# Mutating a minibinder against a haemophore haem-binding domain

The surface this binder covers is built from several helices and a short stretch of loop. It is rich in arginine, with aliphatic and aromatic side chains scattered among the charges. The target is a haemophore haem-binding domain-containing protein from Streptomycetaceae, and the sequence here may be just one domain of it.

Target sequence: MAPRASVRTAVVRRRRRTLLAGLALTAVLTGTTTGTALADSSPAPAPTGDGSTALCKRVPRIEKRIDRALTRLDAGAGTRGSVARLQARVDNAKQAGHDAVATYLQDRLDFRKKLPATLRQRKQDLADVRTWCKDNGITVGKG

Starting minibinder, 74 residues: QFSPDMTFRELRDFAARNLPPDDLQYFNDTFGDEDTDEASEYAAAAIAAVLSGDEWLIDEAYADGLEFFARANQ

Every verdict on binding comes from a prediction, as does every structure, and nothing has been measured. Each mutant is made from the best design so far, called the baseline, and is compared with it.

## 1. D33N

Against the target, the D33N mutant is predicted to perform on par with the starting design. The mutation removes a negative charge from a binder loop while keeping the side chain's shape. Neither version can be placed on the target with confidence, so there are no contacts to interpret. The starting design remains the baseline.

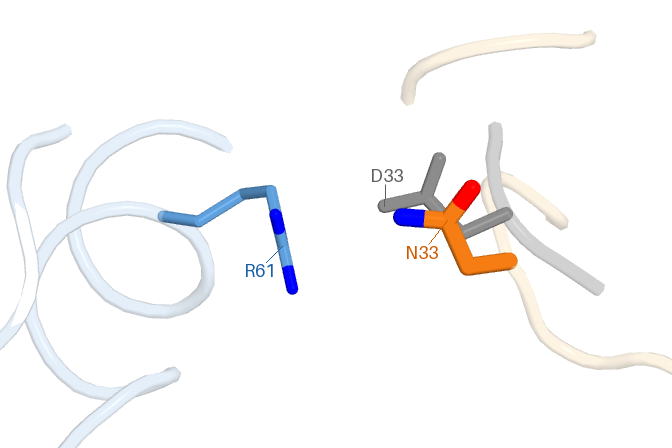
D33N, with the old side chain in gray, the new one in orange and target Arg61 in blue. Each close-up shows one of several predicted models, with close polar atoms joined by dashes; a bond that most other predictions lack is treated as absent in the text.

## 2. A63D

Relative to the baseline, A63D greatly strengthens the predicted association. The binder now takes up a well-defined position, in which Asp63, on its fourth helix, forms salt bridges with target Arg89, Arg108 and Arg112 and rests against the last two. Alanine offers these clustered positive charges nothing to pair with, whereas a carboxylate can engage several at once, which probably anchors the helix. A63D is carried forward.

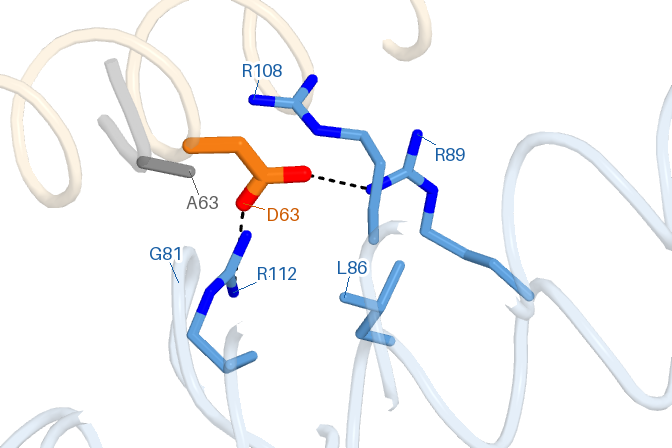
A63D among target Arg89, Arg108 and Arg112, with Gly81 and Leu86 also drawn.

## 3. T7Y

With T7Y, predicted affinity is maintained. Thr7 lies in a loop near the binder's N-terminus and has no consistent contact with the target. The larger tyrosine reaches target Arg13, but this peripheral contact seems to add little, and the mutation is not kept.

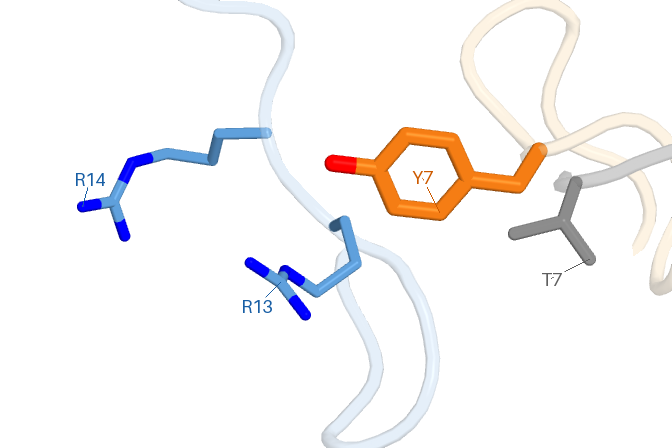
T7Y beside target Arg13 and Arg14.

## 4. N28M

The N28M mutant is modelled to do about as well as the baseline. Asn28, on the binder's second helix, only grazes target Arg65, and methionine does the same. A hydrophobic side chain generally pays off when it is buried, and there appears to be little opportunity for that here. Asn28 stays.

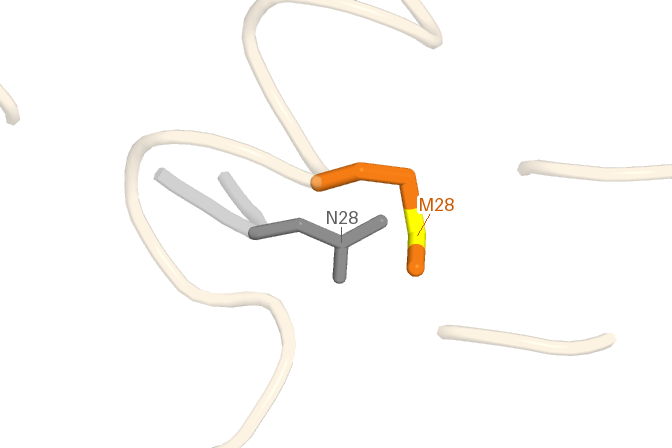
N28M, with no target residue near enough to draw.

## 5. L66D

L66D greatly weakens the predicted association relative to the baseline. Leu66, on the binder's fourth helix, lies against target Arg72 and Gly81. Aspartate instead forms salt bridges with target Arg72 and Arg112, and the binder shifts. Backbone hydrogen bonds appear elsewhere, but binder Asp63 loses its bridge to target Arg108, and binder Ala70 leaves target Leu115.

Even on an arginine-rich surface, then, an extra acid can be costly. The likely reason is that the new pairings come at the expense of nonpolar packing and disturb an existing charge network. Leu66 is retained.

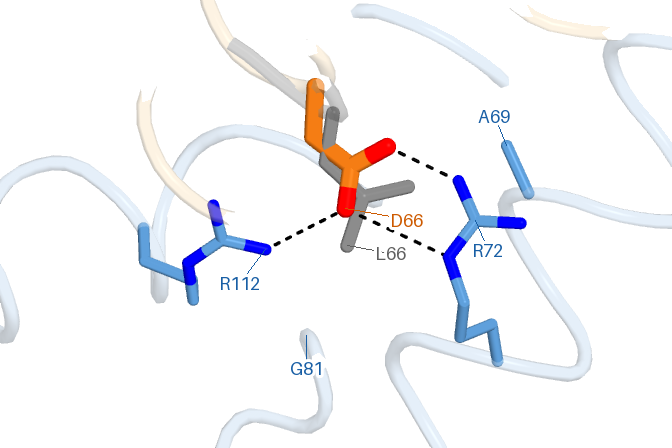
L66D with target Ala69, Arg72, Gly81 and Arg112.

## 6. W56V

With W56V, predicted affinity worsens. Trp56, early in the binder's fourth helix, reaches a hydrophobic patch formed by target Val101 and Leu105. Valine is also hydrophobic but is apparently too short, and makes no lasting contact. The binder moves, and although its Ala70 gains a backbone hydrogen bond to target Arg122, its Glu60 loses target Arg89 and Tyr104. The baseline keeps Trp56.

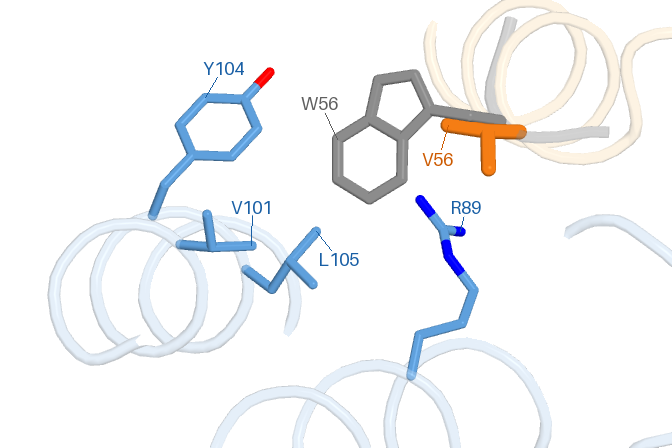
W56V with target Arg89, Val101, Tyr104 and Leu105.

## 7. T7E

The T7E mutant is predicted to perform level with the baseline. Neither threonine nor glutamate holds a contact from this binder loop. Negative charge without a partner seems to bring no benefit, and Thr7 stays.

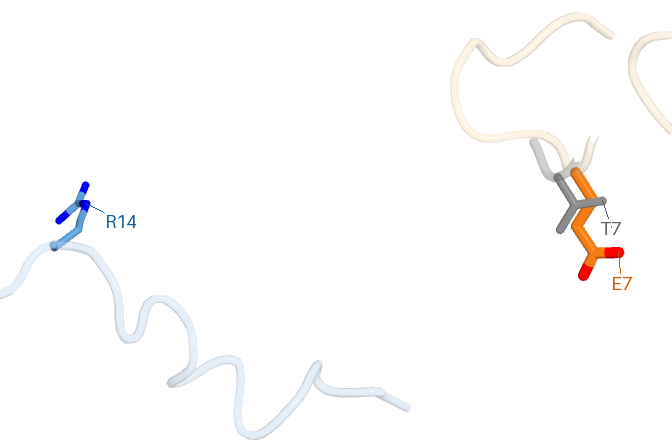
T7E and target Arg14.

## 8. E10T

Relative to the baseline, E10T leaves the computed association essentially unaltered. Position 10 is on the binder's first helix, and neither side chain reliably meets the target. The binder settles a little differently, but this acid appears dispensable. The baseline is unchanged.

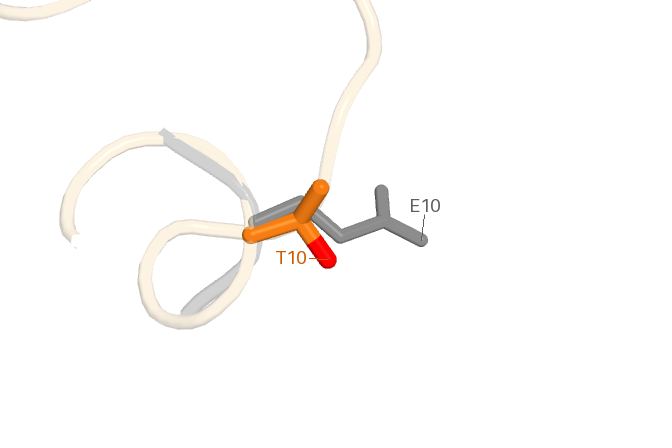
E10T, with the old binder laid onto the new pose and no target residue close enough to show.

## 9. N73W

With N73W, predicted affinity improves. Asn73, at the end of the binder's fourth helix, touches target Arg122 and makes a backbone hydrogen bond to it. As the binder repositions, tryptophan gives up that bond, keeps the Arg122 contact and also reaches target Ile62. Covering this nonpolar surface plausibly outweighs the lost hydrogen bond. N73W joins A63D in the baseline.

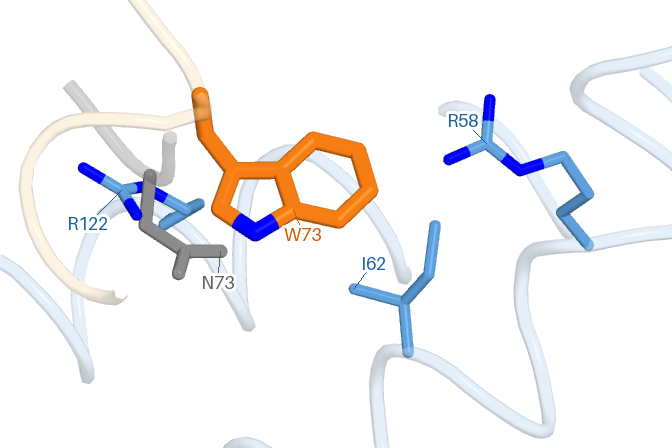
N73W near target Arg58, Ile62 and Arg122, with the old binder superimposed on the new pose.

## 10. G32D and W73I

The double mutant G32D with W73I is predicted to outperform the baseline. In a binder loop, Gly32 only brushes target Arg65, whereas Asp32 forms a salt bridge with target Arg61. Binder Ile73 keeps tryptophan's contacts with target Ile62 and Arg122 and adds target Ile66, as the pose adjusts again.

Both changes make chemical sense, one pairing charges and the other bringing aliphatic side chains together. Because they arrive together, neither can be given the credit. Both are carried forward alongside A63D.

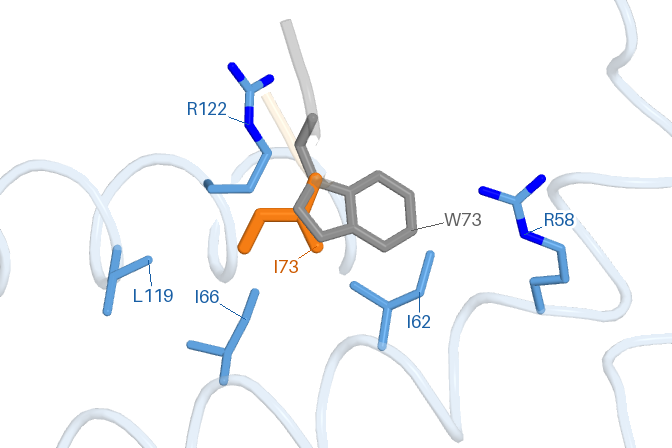
W73I with target Ile62, Ile66, Leu119 and Arg122.

## 11. D32L and Y62W

Together, D32L and Y62W weaken the predicted association. Leu32 in the binder loop leans on target Arg65 but cannot keep the salt bridge to target Arg61. On the fourth helix, binder Trp62 lies against target Arg80 just as tyrosine does.

The binder shifts and gains some contacts, including a bridge from its Asp22 to target Arg72. However, its Asp29 and Thr30 lose backbone hydrogen bonds to target Arg65, and its Asp63 loses the bridge to target Arg108. Removing the acid is a plausible cause, though the bulkier ring could also contribute. Neither mutation is kept.

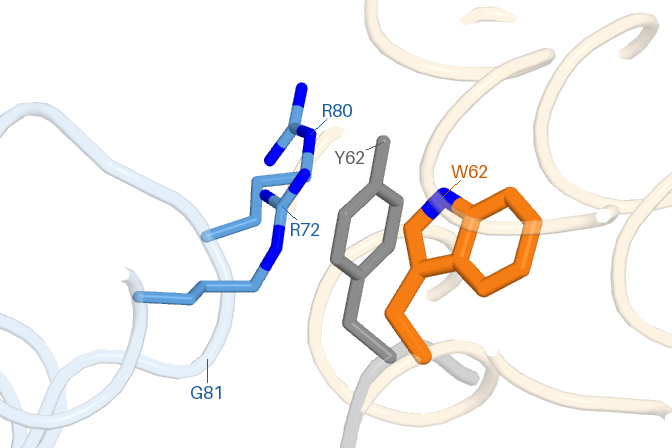
Y62W beside target Arg72, Arg80 and Gly81.

## 12. F69N

With F69N, expected affinity holds steady. Phe69, on the binder's fourth helix, covers target Arg65, Ile66 and Ala69, while asparagine makes a hydrogen bond to Arg65. In the altered pose, binder Ile73 loses some packing, but binder Asp29 and Glu67 gain salt bridges to target Arg72 and Arg112, respectively. Gains and losses may cancel, so a neutral result need not mean that a residue is outside the interface. Phe69 stays.

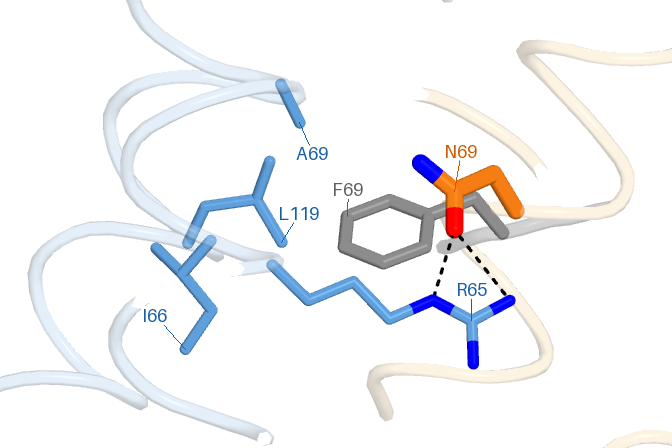
F69N with target Arg65, Ile66, Ala69 and Leu119.

## 13. Y26D and D29Y

The mutant carrying Y26D and D29Y is predicted to perform worse than the baseline. The mutations swap a ring and an acid on the binder's second helix. Originally, Tyr26 rests on target Arg72, while Asp29 bridges to target Arg68 and makes a backbone hydrogen bond to target Arg65.

After the swap, both binder residues contact target Arg72, Asp26 through a salt bridge, and position 29 loses its former partners. The binder moves, its Glu34 gaining target Arg61 while its Leu66 and Ile73 each lose a packing contact. Composition is unchanged, so placement seems to matter, though the two effects cannot be separated. The baseline stands.

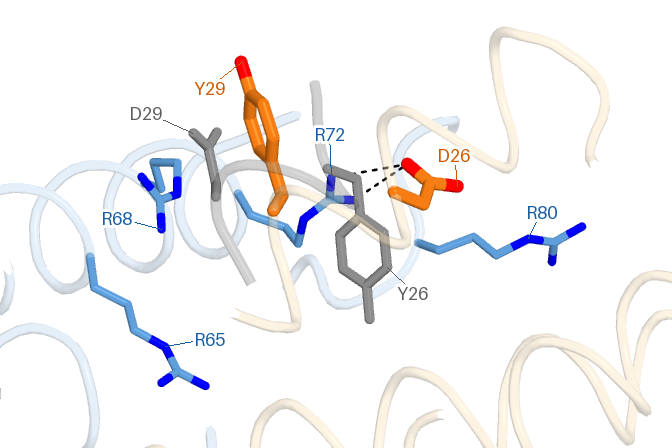
Y26D and D29Y with target Arg65, Arg68, Arg72 and Arg80.

## 14. D63V

Relative to the baseline, D63V sharply weakens the modelled association. Binder Val63 touches target Gly81 and Arg112, but cannot replace aspartate's salt bridges to target Arg89, Arg108 and Arg112. As the pose changes, target Arg80 also trades its bridge with binder Asp59 for one with Asp23. Like the original alanine, valine leaves the arginine cluster without this counter-charge, which probably explains the loss. Asp63 is retained.

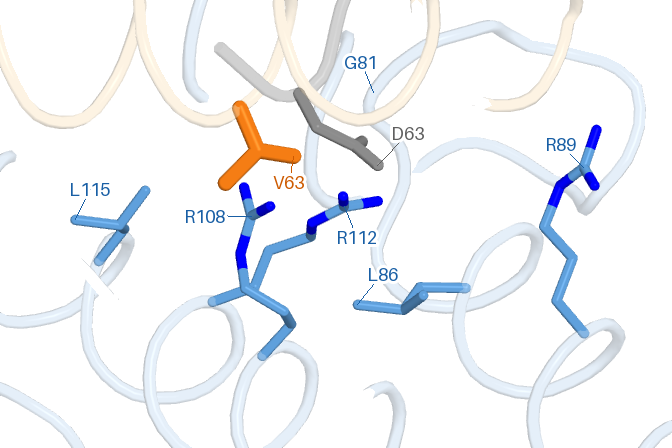
D63V with target Gly81, Arg89, Arg108 and Arg112.

## 15. E60A and I73N

With E60A and I73N, predicted affinity falls. Glu60, on the binder's fourth helix, bridges to target Arg89 and Arg108 and hydrogen-bonds to target Tyr104, whereas alanine scarcely reaches the arginines. Binder Asn73 recovers its backbone hydrogen bond to target Arg122 but gives up the packing against target Ile62 and Ile66. Binder Trp56 also slips off target Leu105. Either mutation could account for the decline, and neither is kept.

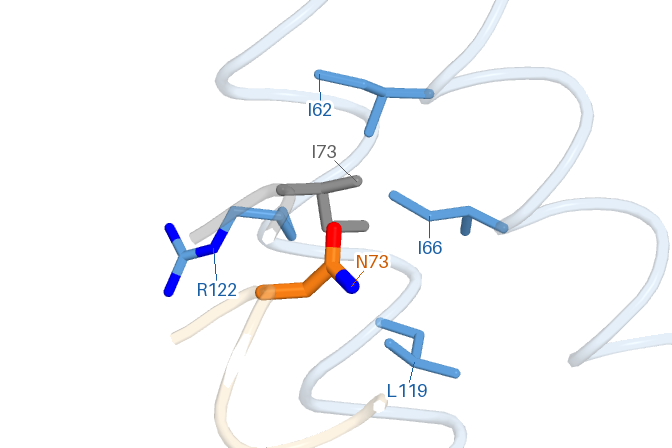
I73N with target Ile62, Ile66, Leu119 and Arg122.

## 16. E55Q

Against the target, E55Q is computed to perform on par with the baseline. Glu55, near the start of the binder's fourth helix, forms a salt bridge with target Arg80, and glutamine keeps that partner through a hydrogen bond. A shift in pose also lets binder Glu67 bridge to target Arg112, which may offset the lost charge. The baseline keeps Glu55.

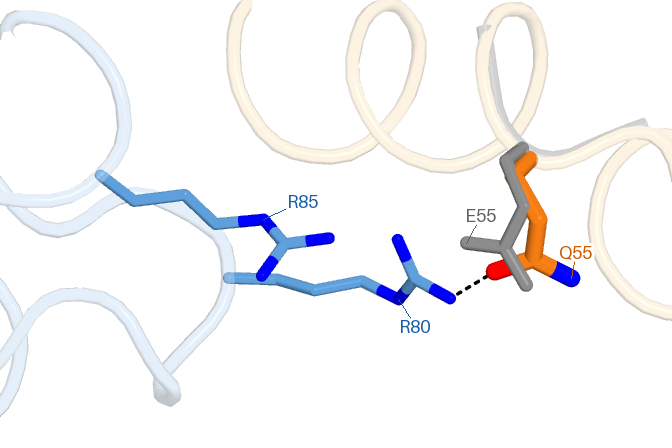
E55Q beside target Arg80 and Arg85.

## 17. D63R

D63R greatly weakens the predicted association. Binder Arg63 touches target Leu86 and Arg112, with a backbone hydrogen bond to the latter, but it puts positive charge beside target Arg89, Arg108 and Arg112, where aspartate makes salt bridges. The binder is displaced, and its Asp59 and Glu60 lose their bridges to target Arg80 and Arg89, respectively. Repulsion probably contributes, although the valine mutant suggests that losing the acid is already very costly. Asp63 stays.

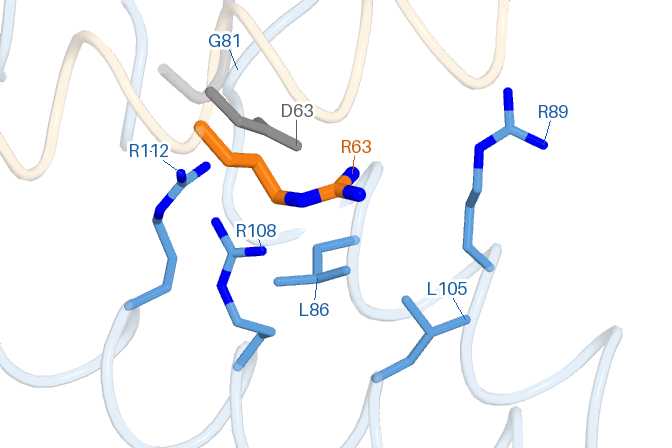
D63R among target Leu86, Arg89, Arg108 and Arg112.

## 18. A48G and E55R

With A48G and E55R, computed affinity worsens. Position 48, on the binder's third helix, makes no consistent target contact with either side chain. Binder Arg55 loses glutamate's bridge to target Arg80 and finds no replacement. The pose shifts, taking binder Trp56 off target Leu105 and breaking the bridge from binder Glu60 to target Arg89.

The new arginine may be repelled by the target, glycine may destabilize its helix, or both may happen. Neither mutation is carried forward.

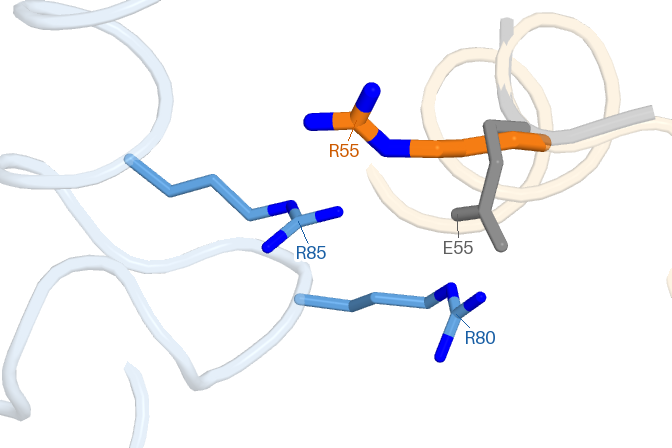
E55R with target Arg80 and Arg85.

## 19. L66F

The L66F mutant is predicted to perform worse than the baseline. Binder Phe66 keeps leucine's contacts with target Arg72 and Gly81 and adds target Ala69 and Leu73, so its own contacts do not explain the result. Elsewhere, binder Glu60 loses its bridge to target Arg89, and binder Asp63 and Ile73 lose packing against target Arg112 and Arg122, respectively. The larger ring may lever the fourth helix out of position. Leu66 is retained.

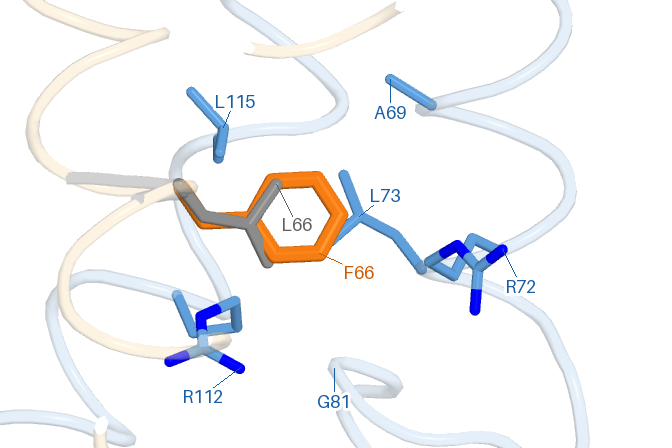
L66F with target Ala69, Arg72, Leu73 and Gly81, the old binder overlaid on the new pose.

## The final design

The best design overall is mutant 10, which differs from the start by G32D, A63D and N73I. It is predicted to bind far better than the starting design, and its interface is modelled with confidence.

Final sequence: QFSPDMTFRELRDFAARNLPPDDLQYFNDTFDDEDTDEASEYAAAAIAAVLSGDEWLIDEAYDDGLEFFARAIQ

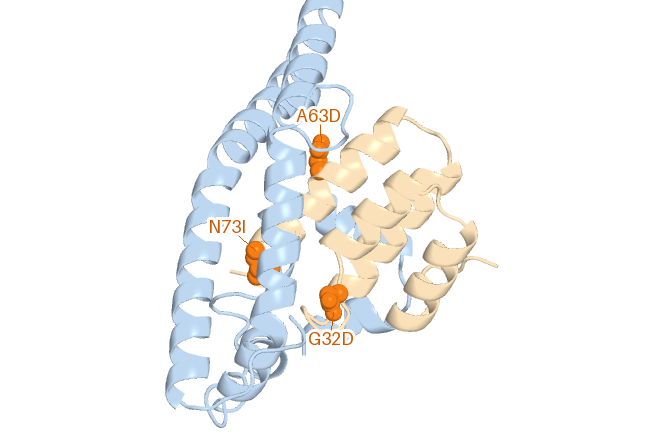
The final complex, with the target in pale blue, the binder in pale orange and the side chains that differ from the start as orange spheres.

## What this target wants from a binder

Above all, the predictions favor an acid at binder position 63, facing target Arg89, Arg108 and Arg112. Aspartate does far better there than alanine, valine or arginine. Binder Asp59, Glu60, Asp64 and Glu67 extend the salt bridges along the fourth helix, while Asp29, Asp32 and Asp35 pair with target Arg68, Arg61 and Arg65, respectively. None of these supporting acids is tested alone.

The predictions also favor hydrophobic side chains of suitable size on the binder's fourth helix. Position 56 prefers tryptophan, which reaches target Leu105, to valine. Position 66 prefers leucine to either an acid or a larger ring. Position 73 suits a nonpolar residue against target Ile62: tryptophan beats asparagine directly, while the support for isoleucine comes from double mutants.

There is more freedom at binder positions 7, 10 and 28, and both Gln55 and Asn69 are tolerated. The changes to avoid are removing or reversing the charge at 63, shrinking Trp56, and gaining a local contact at the cost of the salt bridges around Glu60 and Asp63.